# A helical minibinder against prefoldin subunit 2

The starting design was a 72-residue minibinder whose four helices lay against a helix and the neighbouring strands of its target, prefoldin subunit 2 from saccharomyceta.

Target sequence: MSQQITQRKQQELQLQYTNYKNGLQQIAQKIGDVEQEAEEHKLVLETLEPLSGDRKCFRMINGVLVERTVKDVVPALKTNSEGLKKVLEDLVKQYNSKQQEMEKWKKKNNIQVVQQ

Starting binder sequence: SREILEILEEFGERAPRLRRFVRRHRERLERIVASGDPEEAARAIGQLLKESGELSSEQINAYSAAFAAVSQ

Predicted starting complex, target first:
């Protein structure tokens, strides 16, 4: 009975550790995805900003490409880029919070991680 | 018209998912840019990006804006 309870507790702690690690990995992947999208917006803005505002370009609206001009599209891309920066800031906060939560959990349960 | 493909390759140096798209669809992209008007080529590439499902609508939106603008 005592040995079975100790083994069950160890299995529960291992599952909790795996859940923390997986959650951190998922947030980190999302951070990388958002960083890449922000870089892509930066690339396009660098290309469009020196051009005439009257130049034709496209905008995807509800899955359909619609003809627009540079002067119409640049403000929309800037708004999207600012939105991506805010999403990134929030994701970094989430990552740091989850990491701090995991460290507190490790201390509370006297957890030592063995790297392989 | 070849400027669009050059821009795609240039962006791909800093955008891995776009680089992958260009490599996977190279033959189709070359036919599109060779076959006609640069504006129609930019539109066709935007549609191919959408159909491929490899990029989000916002990524396609950003890239499609650049393709048409630089092809004029």
């Amino acid at each position: 009975m005592s040995q079975q309870i100790t083994q069950r507790k160890q299995q529960e702690l291992q599952l909790q550790y795996t859940n923390y690690k997986n959650g951190l990995q998922q947030i980190a992947q999302k951070i990388g995805d958002v960083e890449q999208e922000a870089e892509e917006h930066k690339l396009v803005l660098e290309t469009l900003e020196p051009l005439s505002g009257d130049r034709k370009c496209f905008r995807m609206i509800n899955g359909v490409l619609v003809e627009r001009t540079v002067k119409d599209v640049v403000p929309a891309l800037k708004t999207n880029s600012e939105g991506l920066k805010k999403v990134l800031e929030d994701l970094v906060k989430q990552y740091n919070s989850k990491q701090q939560e995991m460290e507190k959990w490790k201390k509370k349960n006297n957890i030592q991680v063995v790297q392989q | 018209s070849r400027e669009i493909l050059e821009i795609l390759e240039e962006f791909g140096e800093r955008a891995p998912r776009l680089r992958r798209f260009v490599r996977r669809h190279r033959e189709r992209l070359e036919r599109i840019v060779a076959s006609g008007d640069p504006e129609e080529a930019a539109r066709a590439i935007g549609q191919l990006l959408k159909e491929s499902g490899e990029l989000s609508s916002e990524q396609i939106n950003a890239y499609s804006a650049a393709f048409a603008a630089v092809s004029q």

Binder helices 1 and 2 met the target helix, where acidic D33, E39, E40 and E46 flanked nonpolar L43 and V44. Helix 3 crossed the target's strands at F58 and M60. Helix 4 touched both surfaces and hydrogen-bonded to the target backbone at R55, K56 and M60.

Every structure and binding effect described here was computed, not measured. Each step mutated the incumbent, the best design so far.

## The acidic helix

Step 1 made R17N in binder helix 2, where the arginine had formed a salt bridge with target D33. The mutation yielded a binder predicted to be equivalent to the incumbent. The asparagine only grazed target E40, so the bridge appeared dispensable.

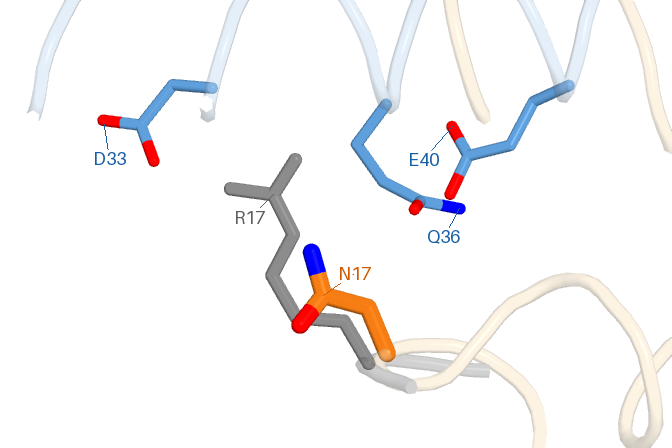
R17N beside target D33, Q36 and E40, with the old side chain gray, the new one orange and target residues blue. Here and below, any dashes link polar atoms that lie close in one sampled model; the text goes by what most predictions agree on, which may be fewer bonds.

Step 2, R14M, replaced a helix 1 arginine that bridged to target E39 and E46, rested on L43 and lay near the like charge of K42. In summary, the predicted change was neutral. Methionine kept the L43 contact and a backbone hydrogen bond to Q36. Relief from K42 may have offset the lost bridges.

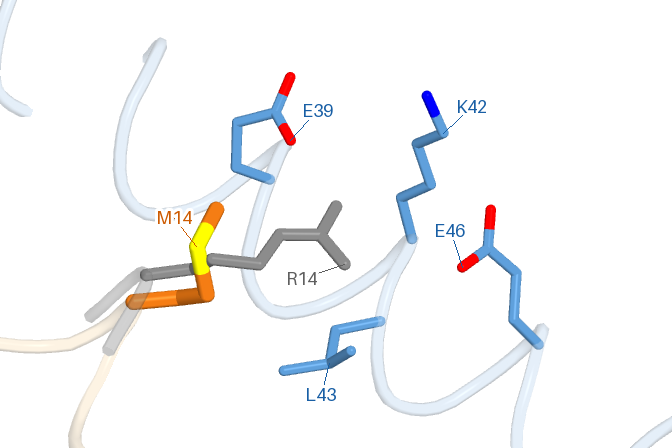
R14M with target E39, K42, L43 and E46.

Step 3 tried Y63S in helix 4, whose tyrosine hydrogen-bonded to target E40 and lay against E40 and V44. Given this mutation, the binder was expected to bind worse. No reliable pose emerged, but serine was probably too short to replace the ring's packing.

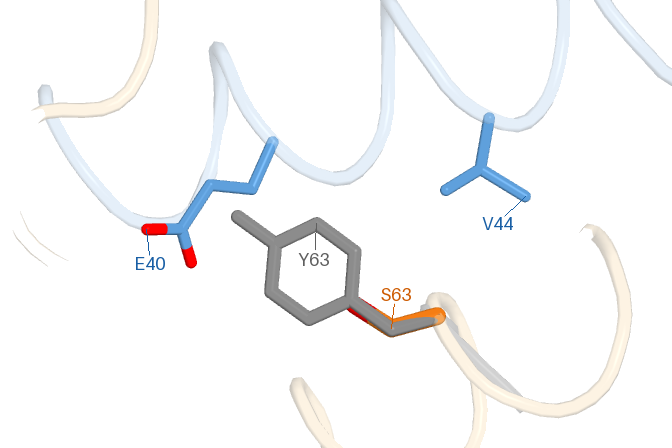
Y63S with target E40 and V44.

## The strands and their surroundings

Step 4, A15Q+Q72F, changed two loop residues. A15 had touched target E40, while Q72 had leaned on target R55 and K56 and hydrogen-bonded to the K56 backbone. The change hurt predicted binding. The pose was uncertain, and although phenylalanine lacks glutamine's hydrogen-bonding side chain, neither mutation could be blamed alone.

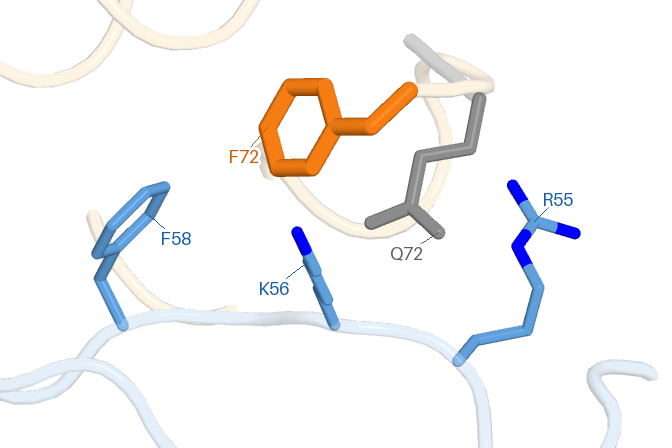
Q72F with target R55, K56 and F58.

Step 5 introduced A65T in helix 4, where alanine sat against target C57. The variant's modelled affinity was about that of the incumbent. Threonine also reached target R59 and V73, and its backbone bonded to that of F58. Binder K50 lost its packing on target M60 and G63, perhaps cancelling the gain.

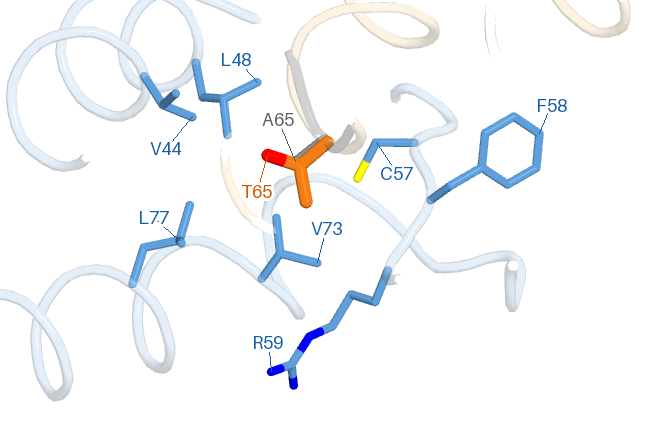
A65T among target V44, L48, C57, F58, R59, V73 and L77.

Step 6 was V70E+Q72D. Binder V70 had brushed target T47 and R55, and Q72 had held R55 and K56. The pair yielded a far looser binder in the prediction, with no dependable pose. Acids might have seemed suited to those basic neighbours, but complementary charge apparently could not replace the original fit.

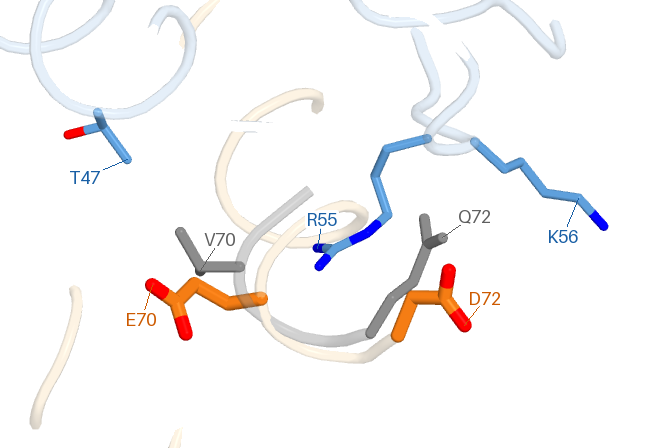
V70E+Q72D with target T47, R55 and K56.

Step 7 placed G46E in helix 3, where glycine had scarcely reached target L65. The computed result was a neutral change. Glutamate only skimmed target M60 and L65, suggesting room for a side chain but little for it to grip.

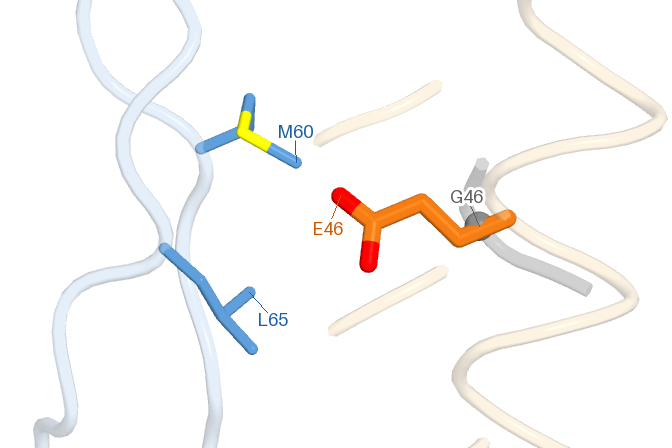
G46E with target M60 and L65.

Step 8, A65V, returned to the alanine resting on target C57. With valine, the design was expected to bind worse. Yet it added packing on target L48, R59 and V73 and a backbone bond to F58, while binder K50 left target M60. These contacts resembled those of the tolerated threonine and did not explain the difference.

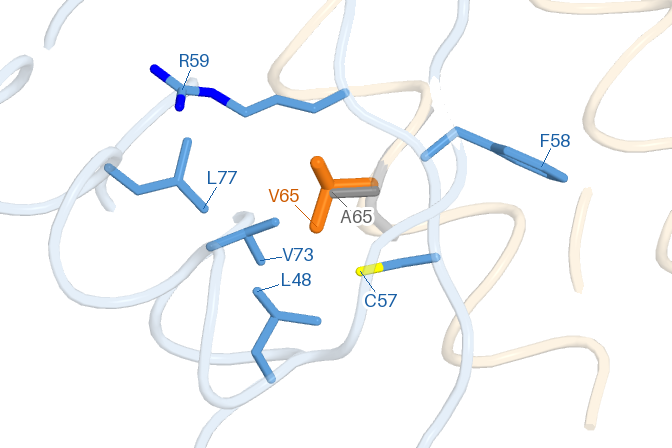
A65V among target L48, C57, F58, R59, V73 and L77.

## Across the helical and strand faces

Step 9 combined F11W+P16V. In helix 1, F11 had lain against target L43 and V44, and in helix 2, P16 had grazed target Q36. The change was neutral for predicted binding. Tryptophan kept that packing and hydrogen-bonded to target T47, while valine stayed peripheral. Losses elsewhere, including the bond from binder K50 to target G63, may have balanced the addition.

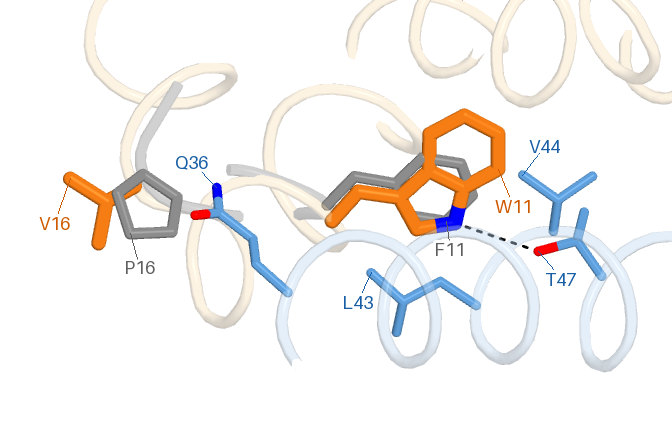
F11W+P16V with target Q36, L43, V44 and T47.

Step 10, A65M, put a long, flexible side chain where alanine had met target C57. The computed affinity seemed unchanged. Methionine reached target R59, V73 and L77 and made the backbone bond to F58, but binder K50 again lost contacts. Filling this space had once more brought no predicted benefit.

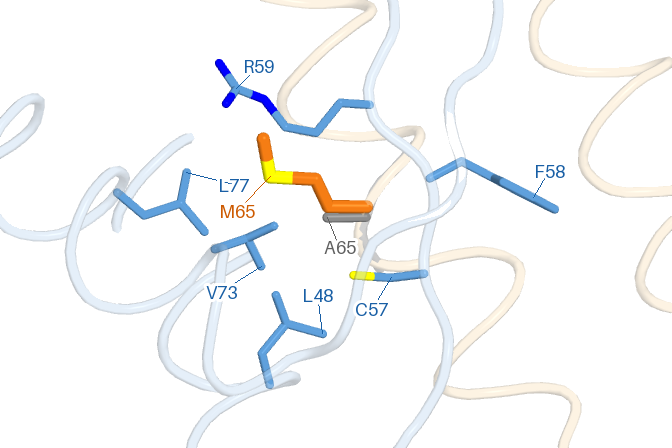
A65M among target L48, C57, F58, R59, V73 and L77.

Step 11 made R14Y, removing the arginine that spanned target E39, L43 and E46. It yielded a binder predicted to be looser, with no trustworthy pose. Since methionine had been tolerated, the rigid ring was a likelier cause than the missing charge.

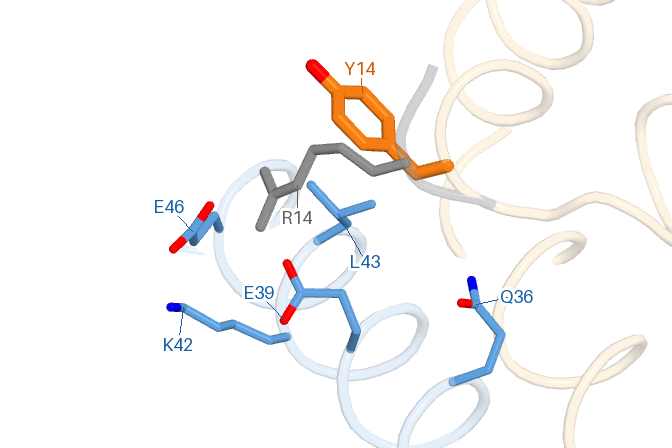
R14Y with target Q36, E39, K42, L43 and E46.

Step 12 tried A69Q in helix 4, where the alanine's backbone had hydrogen-bonded to target R55 and K56. The prediction was a setback. Glutamine lay against target T47 and both bonds disappeared, although binder S71 picked up the K56 backbone. A larger side chain probably prevented the close approach that alanine allowed.

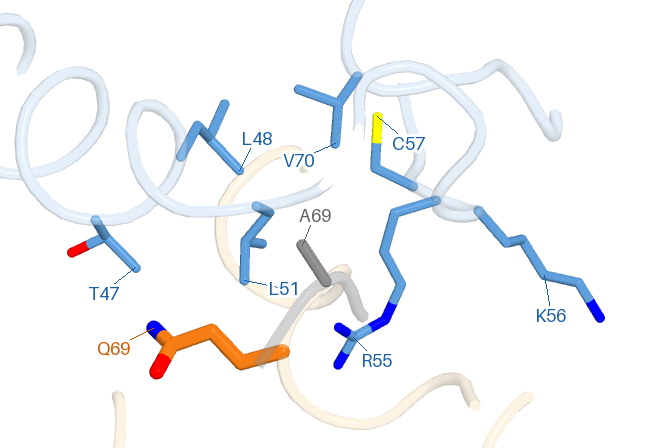
A69Q among target T47, L48, L51, R55, K56 and C57.

Step 13 made Q59R in helix 4, where glutamine had touched target E37 and E40 and hydrogen-bonded to E40. Given arginine, the design was expected to bind better, and it became the incumbent. Binder R59 stayed against E37 and formed a salt bridge with E40. Positive charge plausibly suited this acidic patch better than a neutral amide.

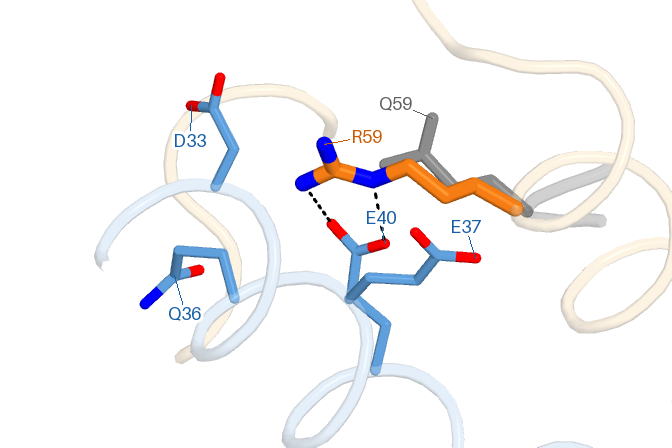
Q59R with target D33, Q36, E37 and E40.

Step 14 applied I7V+R43V to that new incumbent. I7 in helix 1 had just reached target T47, and R43 in helix 3 had rested on target F58 and L65. The change was neutral for modelled binding. V7 made no lasting contact and V43 kept only F58, so neither longer side chain seemed essential.

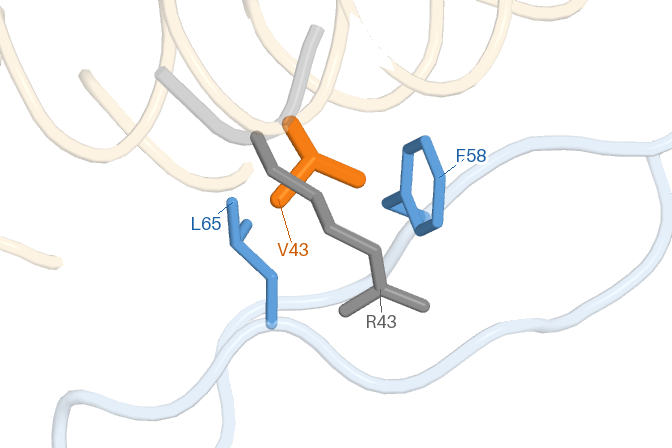
R43V with target F58 and L65.

## Helix 4 along the strand backbone

Step 15, R59Q+A69L, changed the arginine bridging to target E40 and the alanine bonded to target R55 and K56. The variant's predicted affinity was far lower than the incumbent's. Glutamine returned to hydrogen bonding with E40, and leucine met target T47 and L51 without alanine's backbone bonds. The reversion presumably surrendered the earlier gain, and bulk at position 69 probably added to the cost.

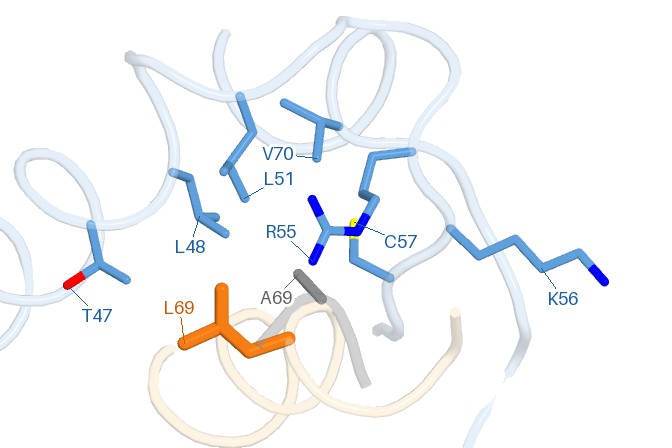
A69L among target T47, L48, L51, R55, K56 and C57.

Step 16 was E6R+A69L. E6 in helix 1 had no stable target contact, whereas A69 bonded to target R55 and K56. The pair yielded a much looser binder by computation, and its pose was unresolved. Binder R59 was retained this time, which strengthened the suspicion of leucine without clearing E6R.

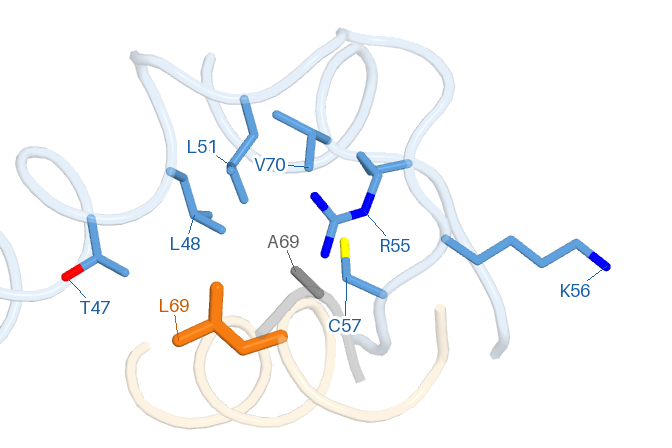
A69L near target T47, L48, L51, R55, K56 and C57.

Step 17 combined N61H+A65L. Binder N61 had touched target M60 and hydrogen-bonded to its backbone, and in this incumbent A65 shared a backbone bond with target F58. The computed outcome was a setback. Histidine made no steady contact, leucine only brushed target V44, and binder A69 lost its bond to target K56. Helix 4 seemed to have shifted off the strand, through either mutation or both.

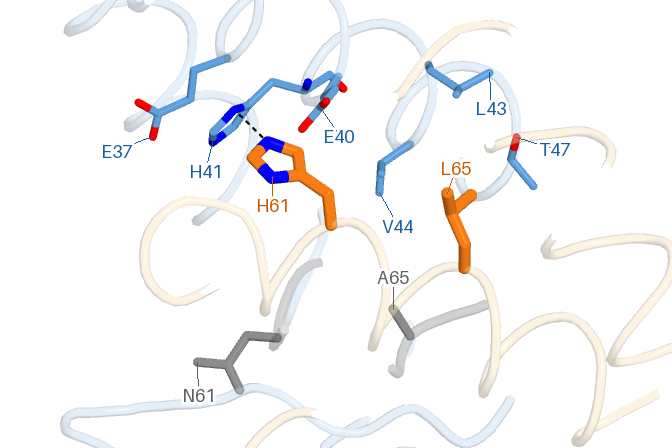
N61H+A65L, with the old binder laid onto the new pose, near target E37, E40, H41, L43, V44 and T47.

Step 18, A68G, removed a methyl group that had rested on target F58. With glycine, the design was expected to bind better, and it became the incumbent. G68 only lightly touched target K56, C57 and F58, and binder K50 left target M60. The contacts did not explain the gain, though the helix may have settled more easily against the strand.

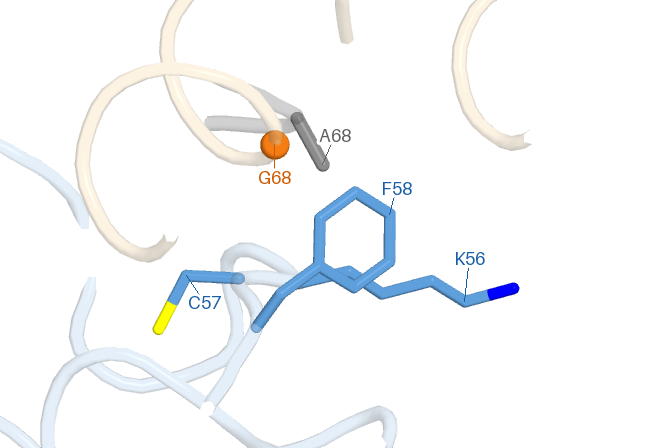
A68G with target K56, C57 and F58.

Step 19 made I60V+N61D. Binder I60 had lain on target M60, while N61 had touched target R59 and bonded to the M60 backbone. The change helped predicted binding and was carried forward. Valine kept the M60 contact, and aspartate kept the hydrogen bond while adding a salt bridge to target R59. Binder R43 and K50 regained packing on the strand, although A65 lost its backbone bond. The new bridge was a plausible cause, but neither mutation was tested alone.

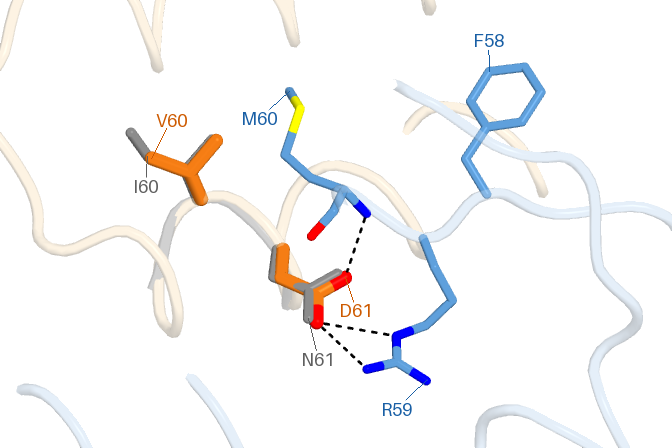
I60V+N61D with target F58, R59 and M60.

## The whole interface

The best design carried Q59R+I60V+N61D+A68G, all in helix 4. It was predicted to bind far better than the start, with a confidently modelled interface.

Final binder sequence: SREILEILEEFGERAPRLRRFVRRHRERLERIVASGDPEEAARAIGQLLKESGELSSERVDAYSAAFGAVSQ

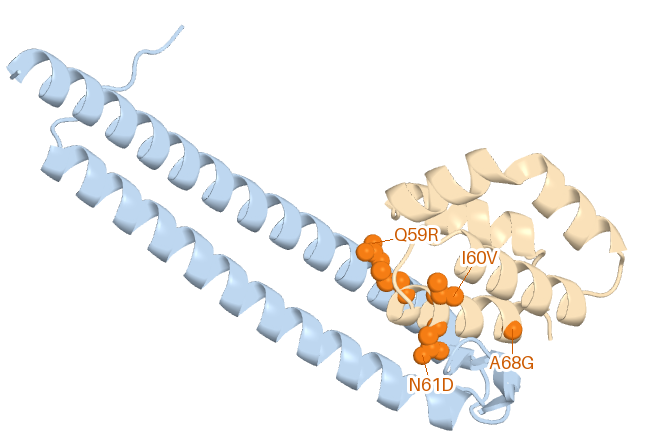
The final complex, with the target pale blue, the binder pale orange and side chains that differ from the start as orange spheres.

The predictions favored a helix 4 that matched the charges on either side of it: binder R59 toward target D33 and E40, and binder D61, introduced together with V60, toward target R59 and the M60 backbone. They also favored tyrosine over serine at binder position 63, against target E40, and small residues along the strand, with glycine at 68 and alanine at 69. Alanine sufficed at 65, and glutamine at 72 was best left beside target R55 and K56.

Elsewhere on the binder, an aromatic residue at 11 and a flexible one at 14 covered target L43, while positions 17, 43 and 46 tolerated the substitutions tried. The predictions argued against bulk at 69, tyrosine at 14 and valine at 65. They also disfavored A15Q+Q72F, N61H+A65L and especially the acidic pair V70E+Q72D.